# Fitting a helical minibinder to a GST N-terminal domain-containing protein

A surface built from alanine and proline offers a binder shallow nonpolar relief, while the arginines around it bring charge and long, flexible side chains. A partner has to cover the first kind of chemistry while accommodating the second. This was the problem posed by a largely helical site on a GST N-terminal domain-containing protein from Alphaproteobacteria.

Target sequence: MTDDAAPLTLIGSPGCGSAIVEMALALLGLPHVLEDLPYREPGPGRDRLLALNPTGKVPVLVIPGAAPDGRDLVMTETAAILLHLADLAGARGAELVPAAGDPLRPVFLRWLVFLVAEIYPAVTVPEHADDAGLAGEPLAGFRAGMQVRRDGLWRMFEAAADPAGPWFLGSRFSAIDLYLVVMSAWTGGRARFAGVTPHLGAIAGRARALPRVAAVLARHGDIQDPLQDGETA

Starting 86-residue minibinder: DDDDDDEDEALDLMEELFELITDTAHDPSEEEYEEVMELFDEVEELYEKLKDDNDKELKVAYKNLAELYEGYVEKYEDNDDDDDRR

This is the structural model for those sequences.
């Protein structure tokens, strides 16, 4: 069998949600090429990103020849990518995503979707609220209110975590724990996150010590605050 | 290049240590605690051999694992002191 098929390409940016996919690729042992694009700044990199994903967001995963028409599949949405990577990894996929028929799979999917649909926007929408024309005191007020809402959502998420750990699903490590590695660093930093949700903070800290996760973190500035210019996300 | 094989070997050994720490952290026996310490010594030895040539990935992996290990040791030693009081 030839092993010269073109590799997966992960398009991302340091410190962004694309790091979640990068950690998954490393843990599953899936060969890949990394391409960092400056996704906020106008220019050829931004133009290339928008051509691949009109929302202008990372991650983007390019899978050679995998589209239904035989062209390259251009896949977006972190959670969708993670589910597909587990499928590509065969039996190893169960290391990140409970397999079909596993009693933990509906629990995993339910809480992954809560994380993606409820918590993730509560982080990112306030970060970009000036796109909606908010400025000054109204922007500050919106961000303060969304911080309260976000903390409440994180406490709900913590209440759903297995109280014994070591991971969100108990003894079963999953992609949810990779989300915690990245998101725990956002919106005020890890110390603040652990203050709001000590158990989730402990899970995130433990996952950061997983050697191949830690190796990925080396290129991401240990998942820096998502606002590079000092603005609260 | 044979340096990539050395890094993979180091990461594999670190994963063994990581798994032992996480599997036993709840209530480690003295025997399990000693096994963790021995494995950490092996990890440290291999890392020290590689660190002058290593990239930043191996350094971050070792640093984060060592922090986890330090917490494990502190927890075990605190429980041992409490047992002495009883």
């Amino acid at each position: 069998m030839t092993d010269d098929a073109a590799p997966l390409t992960l398009i991302g940016s340091p410190g962004c949600g694309s790091a979640i996919v990068e950690m998954a690729l490393a843990l599953l042992g899936l060969p890949h090429v990394l391409e960092d694009l400056p996704y906020r700044e106008p220019g050829p990199g931004r133009d290339r990103l928008l051509a691949l994903n009109p929302t202008g967001k990372v991650p983007v995963l390019v899978i050679p020849g995998a589209a239904p028409d035989g062209r390259d599949l251009v896949m977006t949405e972190t959670a969708a990518i993670l589910l597909h990577l587990a499928d590509l990894a065969g039996a190893r996929g169960a290391e990140l995503v409970p397999a079909a028929g596993d009693p933990l799979r509906p629990v995993f999917l339910r809480w992954l979707v809560f994380l993606v649909a409820e918590i993730y926007p509560a982080v990112t929408v306030p970060e970009h609220a000036d796109d909606a024309g908010l400025a000054g005191e109204p922007l500050a007020g919106f961000r303060a209110g969304m911080q309260v809402r976000r903390d409440g959502l994180w406490r709900m998420f913590e209440a759903a975590a297995d109280p014994a750990g070591p991971w969100f699903l108990g003894s079963r490590f999953s992609a949810i724990d990779l989300y915690l590695v990245v998101m725990s660093a956002w919106t005020g930093g890890r110390a603040r996150f652990a203050g709001v949700t000590p158990h989730l903070g402990a899970i995130a800290g433990r996952a950061r010590a997983l050697p191949r996760v830690a190796a990925v973190l080396a290129r991401h500035g240990d998942i820096q605050d998502p606002l590079q210019d000092g603005e609260t996300a | 290049d044979d340096d990539d094989d050395d890094e993979d070997e180091a990461l594999d050994l670190m994963e063994e240590l990581f798994e032992l720490i996480t599997d036993t952290a709840h209530d480690p026996s003295e025997e399990e605690y000693e096994e963790v310490m021995e494995l950490f010594d092996e990890v440290e030895e291999l890392y020290e051999k590689l660190k002058d040539d290593n990239d930043k990935e191996l350094k971050v992996a070792y640093k984060n694992l060592a922090e986890l290990y330090e917490g494990y040791v502190e927890k075990y030693e605190d429980n041992d002191d409490d047992d002495d009081r009883r």

All structures and binding outcomes here were computed by a prediction model, and none was measured experimentally.

In the starting model, binder helix 1 presented Asp8, Asp12 and Glu15 to target Arg212, with Leu11 and Met14 against target Pro211. Binder Phe18 lay among target Trp167, Arg206, Ala209, Leu210 and Pro211, while helix 3 covered an alanine-rich stretch. Throughout, residues numbered up to 86 belong to the binder and higher numbers to the target. Each variant was made from, and compared with, the best design so far, called the baseline.

## D8E + V60N + A61E

The predicted consequence of D8E + V60N + A61E for complex formation was a large loss. Asp8 had paired with Arg212, Val60 had covered Ala214 and Ala218, and Ala61 had rested on Pro211. The variant could not be placed reliably. Polar groups at 60 and 61 would be costly to bury against nonpolar residues, although the mutations were not separated.

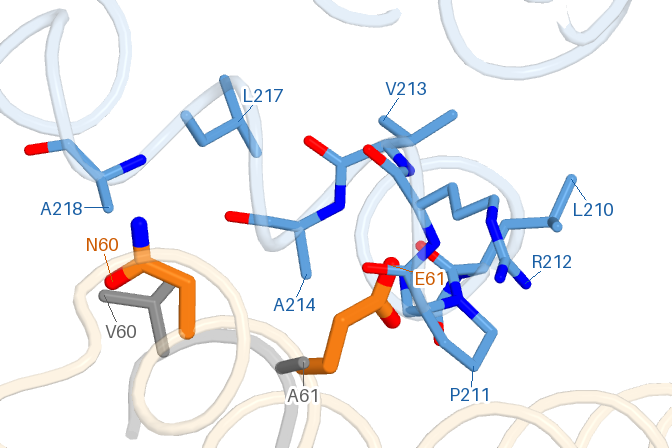
V60N and A61E overlaid on the baseline pose near Pro211, Ala214 and Ala218, with old side chains gray, new ones orange and target residues blue. The close-ups each come from a single predicted structure, whose polar contacts are dashed; the text counts only contacts that most of the models share.

## A61L

A61L was likely a much looser binder than the baseline. The alanine methyl group had met Pro211, but leucine left the model without a dependable arrangement. Since both residues are nonpolar, size was the probable cause: the helix seemed to pass too close to the target for a larger group.

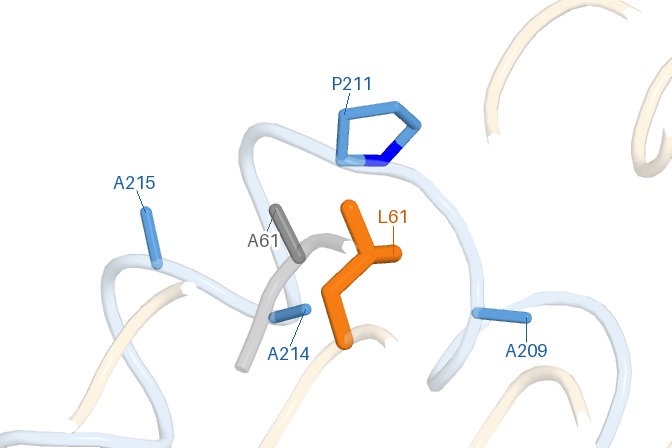
A61L beside target Ala209, Pro211, Ala214 and Ala215.

## E15F + F18L + N64D

The E15F + F18L + N64D variant showed sharply reduced predicted binding. It removed the Glu15 salt bridge to Arg212, the Phe18 ring beside Trp167, and the Asn64 amide that hydrogen-bonded to the Arg208 backbone. Aspartate cannot donate such a bond, but with no trustworthy complex to inspect, no single mutation could be blamed.

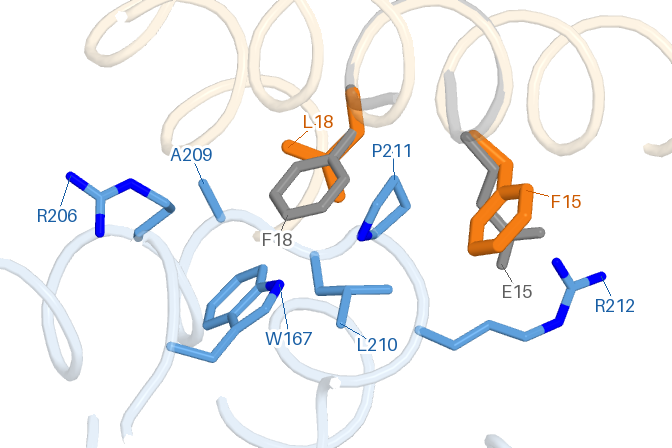
F18L and E15F overlaid on the baseline pose near target Trp167, Pro211 and Arg212.

## E15D

The expected effect of E15D on affinity was strongly detrimental. Yet Asp15 kept the salt bridge to Arg212 and also touched Pro211, so the contacts did not explain the result. Aspartate is shorter than glutamate and less favorable in a helix, either of which might have mattered.

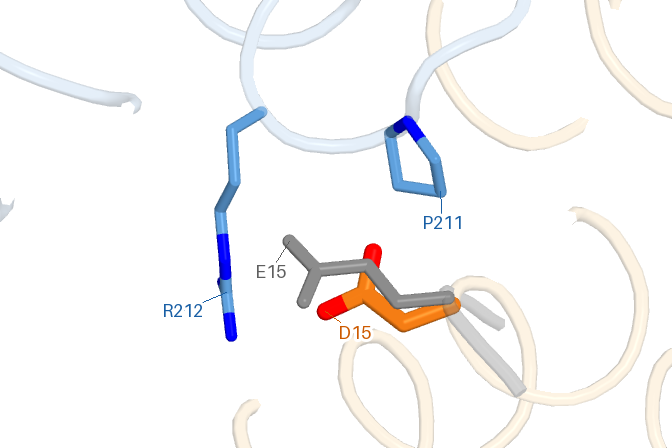
E15D beside target Pro211 and Arg212.

## A10L + L11I + T22V

Introduced into the baseline, A10L + L11I + T22V produced a predicted gain in binding. Position 10 stayed clear of the target, and Ile11 lost the steady hold that leucine had on Pro211 and Arg212. Thr22 had leaned on Arg206, whereas Val22 met Pro166, and binder Lys63 gained a salt bridge to Asp225. Exchanging a hydroxyl for a methyl plausibly suited the proline ring, but the gain belonged to the set. All three mutations were carried forward.

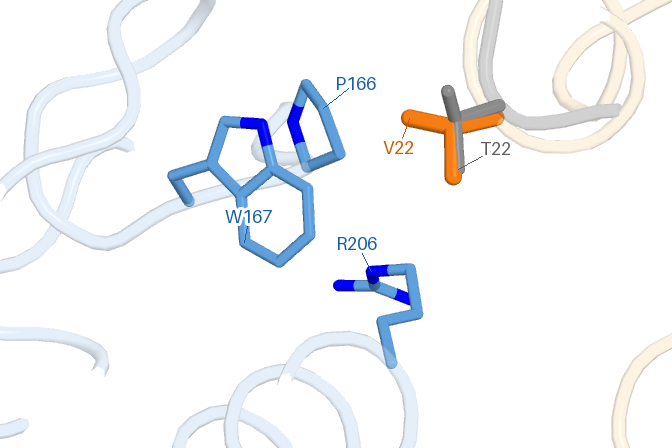
T22V beside target Pro166, Trp167 and Arg206.

## F18E

The modelled effect of F18E on binding was strongly negative. Phe18 had nestled against Trp167, Ala209 and Leu210, and with glutamate no convincing complex emerged. A carboxylate here would probably shed water without adequate compensation, while giving up the flat surface of the ring.

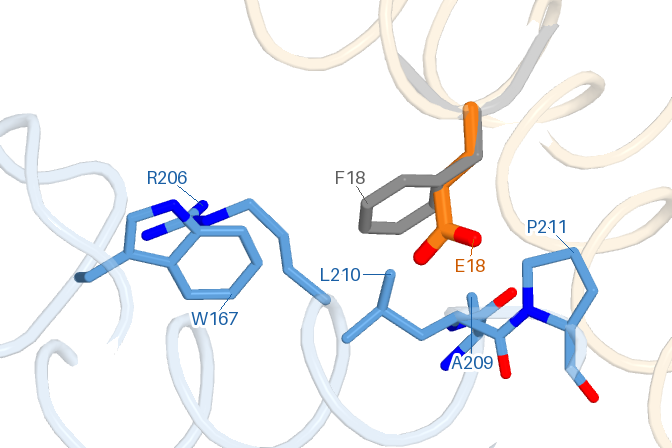
F18E overlaid on the baseline pose near target Trp167, Ala209 and Leu210.

## A61Q + L65V + E67D

For A61Q + L65V + E67D, the computed consequence was a large loss of binding. Ala61 had grazed Pro211 and Ala214, Leu65 had brushed Ala209, and Glu67 had paired with Arg208. The variant's placement was uncertain. Crowding by glutamine would agree with A61L, though shortening the other two side chains could also have contributed.

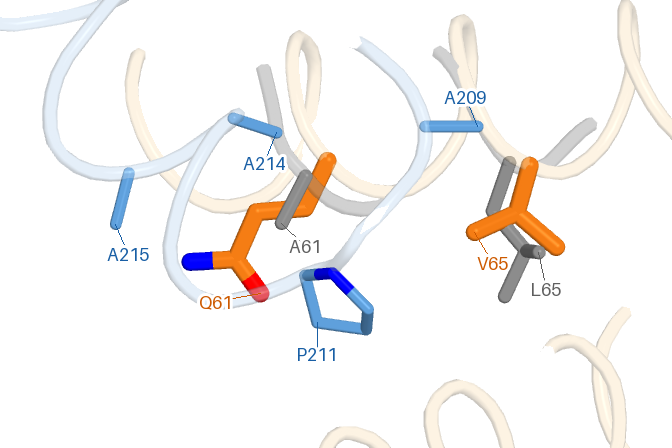
A61Q and L65V near target Ala209, Pro211 and Ala214.

## L65I

L65I was predicted to bind more tightly than the baseline and was retained. Leucine and isoleucine both made only glancing contact with Ala209, so the contacts offered no explanation. The shifted branch point may have subtly altered how helix 3 sat within the binder.

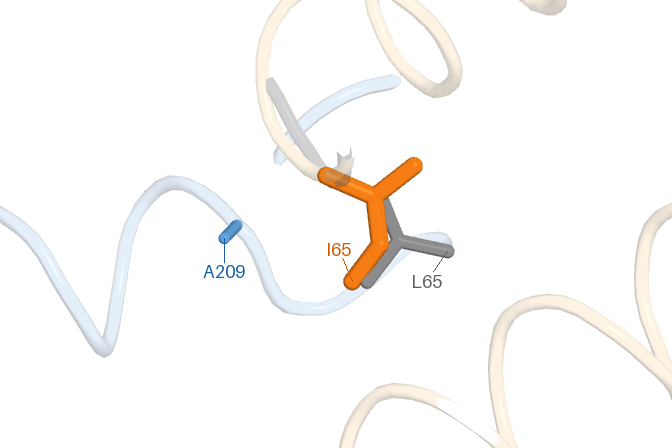
L65I beside target Ala209.

## F18H + H26P

The F18H + H26P variant showed improved predicted binding and became the baseline. His18 preserved the packing against Trp167, Ala209 and Leu210, and replaced a packing contact with Arg206 by a hydrogen bond to its backbone. Binder Val22 now also reached Arg206. Loop position 26 had no lasting target contact as either residue. Imidazole, which combines a flat ring with hydrogen bonding, offered an attractive explanation, but loop stiffening by proline could not be excluded.

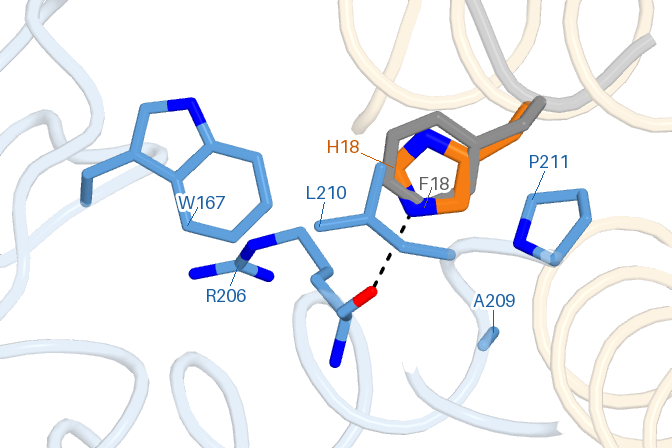
F18H among target Trp167, Arg206, Ala209 and Leu210.

## K56M + V60L + N64V

The predicted effect of K56M + V60L + N64V on affinity was severely detrimental. Lys56 had hydrogen-bonded to the Ala218 backbone, Val60 had fitted against Ala214, Ala218 and Gln224, and Asn64 had bonded to Gln224 and the Arg208 backbone. No well-defined binding mode remained. Methionine and valine side chains could not replace those bonds, and leucine may have been too large.

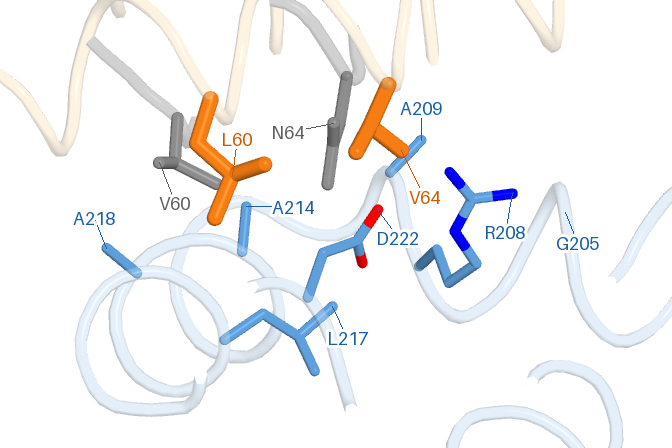
N64V and V60L near target Arg208, Ala214 and Ala218.

## E15M

In the baseline, E15M produced no appreciable change in predicted binding and was not kept. Met15 still lay against Pro211 but lacked the Arg212 salt bridge, and binder Lys56 lost its packing on Ala218. Together with E15D, this suggested that a long, helix-compatible side chain mattered more here than negative charge.

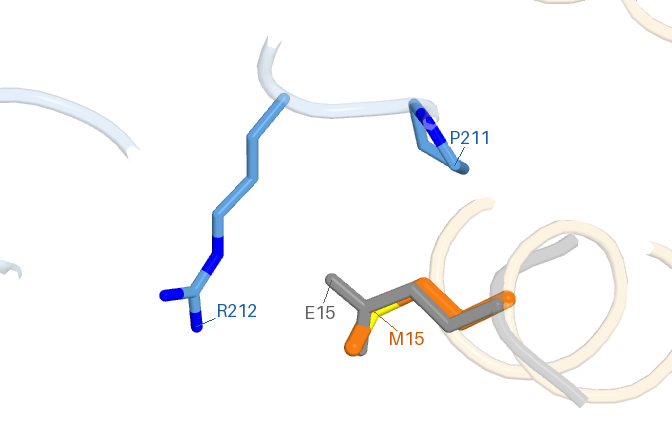
E15M beside target Pro211 and Arg212.

## V22K + V60T + N64Q

The computed effect of V22K + V60T + N64Q was markedly negative. Val22 had sat among Pro166, Trp167 and Arg206, with Val60 and Asn64 against the alanine-rich stretch. The model found no secure position for the variant. Lysine may have been repelled by Arg206, and glutamine may have overshot the hydrogen-bonding partners of Asn64.

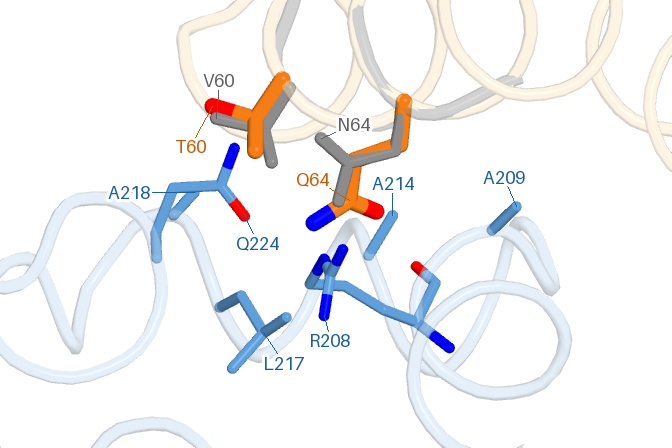
N64Q and V60T overlaid on the baseline pose near target Arg208, Ala214 and Gln224.

## V60A + I65S

V60A + I65S brought a large predicted loss in complex formation. Both mutations removed nonpolar bulk, from Val60 over Ala214 and Ala218 and from Ile65 near Ala209. The resulting geometry was unreliable. An underfilled interface, weaker packing within the binder, or both could have been responsible.

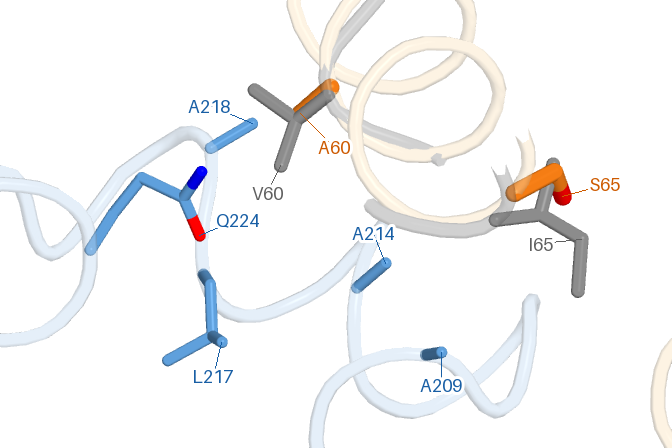
V60A and I65S overlaid on the baseline pose near target Ala209, Ala214 and Ala218.

## V60T

V60T was likely on par with the baseline in binding, and valine stayed. Threonine, which has nearly the same branched shape, maintained contact with Ala214, Ala218 and Gln224 and added Leu217. A hydroxyl was thus tolerated, suggesting that the earlier loss with V22K + V60T + N64Q depended on at least one of the other mutations.

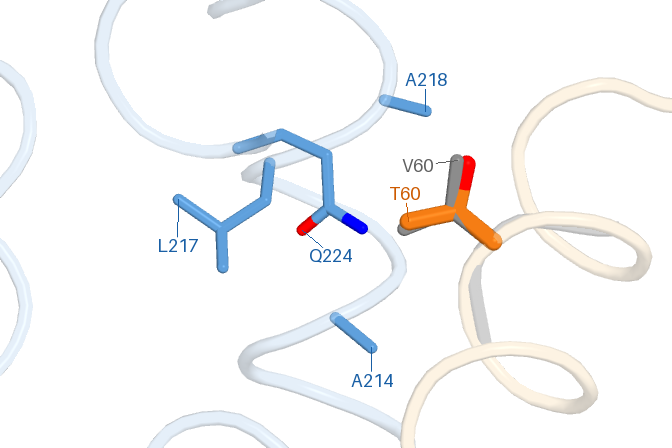
V60T among target Ala214, Leu217, Ala218 and Gln224.

## I11M

The I11M variant showed essentially unchanged predicted binding and was not adopted. Ile11 had only skimmed Pro211, whereas the longer methionine reached both Pro211 and Arg212. Extra contact at this edge of the site apparently added little.

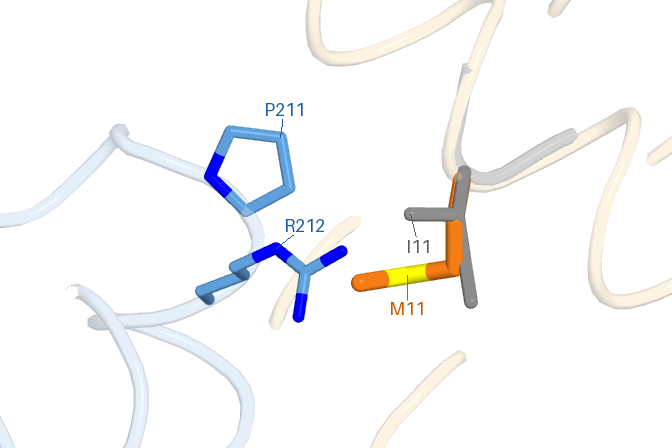
I11M beside target Pro211 and Arg212.

## H18D + E32S + A61K

The expected effect of H18D + E32S + A61K on affinity was heavily detrimental, and no credible complex was obtained. Glu32, in helix 2, had made no persistent target contact. Aspartate replaced the His18 ring beside Trp167, while lysine brought bulk and charge to where Ala61 had grazed Pro211. These changes echoed F18E and A61L, although their shares could not be distinguished.

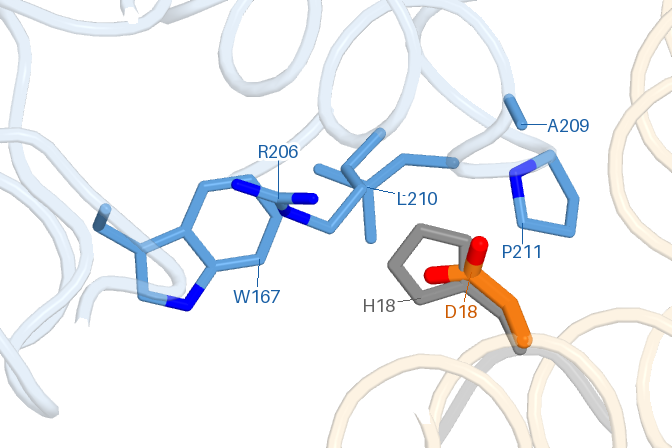
H18D overlaid on the baseline pose near target Trp167, Arg206 and Leu210.

## The resulting design

The best design carried A10L + L11I + F18H + T22V + H26P + L65I. Its predicted binding was far better than that of the starting design, and its interface was modelled with confidence.

Final sequence: DDDDDDEDELIDLMEELHELIVDTAPDPSEEEYEEVMELFDEVEELYEKLKDDNDKELKVAYKNIAELYEGYVEKYEDNDDDDDRR

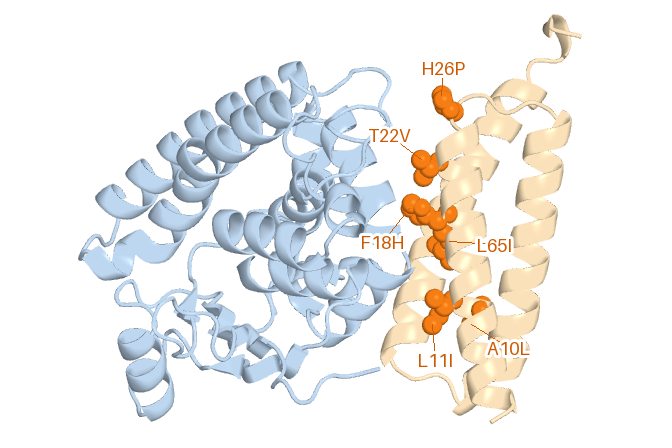
The final complex, with the target pale blue, the binder pale orange and side chains that differ from the start shown as orange spheres.

## What the target asked of a binder

On binder helix 1, the predictions favored a flat ring at 18 against Trp167, Ala209 and Leu210, with histidine also bonding to the Arg206 backbone. Valine at 22 covered Pro166, Trp167 and Arg206, and Met14 lay on Pro211. Position 15 accepted long side chains, either glutamate or methionine.

On helix 3, they favored valine or threonine at 60, alanine at 61 and isoleucine at 65. Asn64 hydrogen-bonded to the Arg208 backbone and Gln224, and every variant replacing it fared poorly, though always alongside other mutations. Lys56, Glu57, Lys63 and Leu68 completed the interface.

The clearest things to avoid were aspartate at 15, a carboxylate at 18 and added bulk at 61. Overall, the predictions favored side chains closely sized to the shallow nonpolar surface, with polar groups placed where the target offered a partner.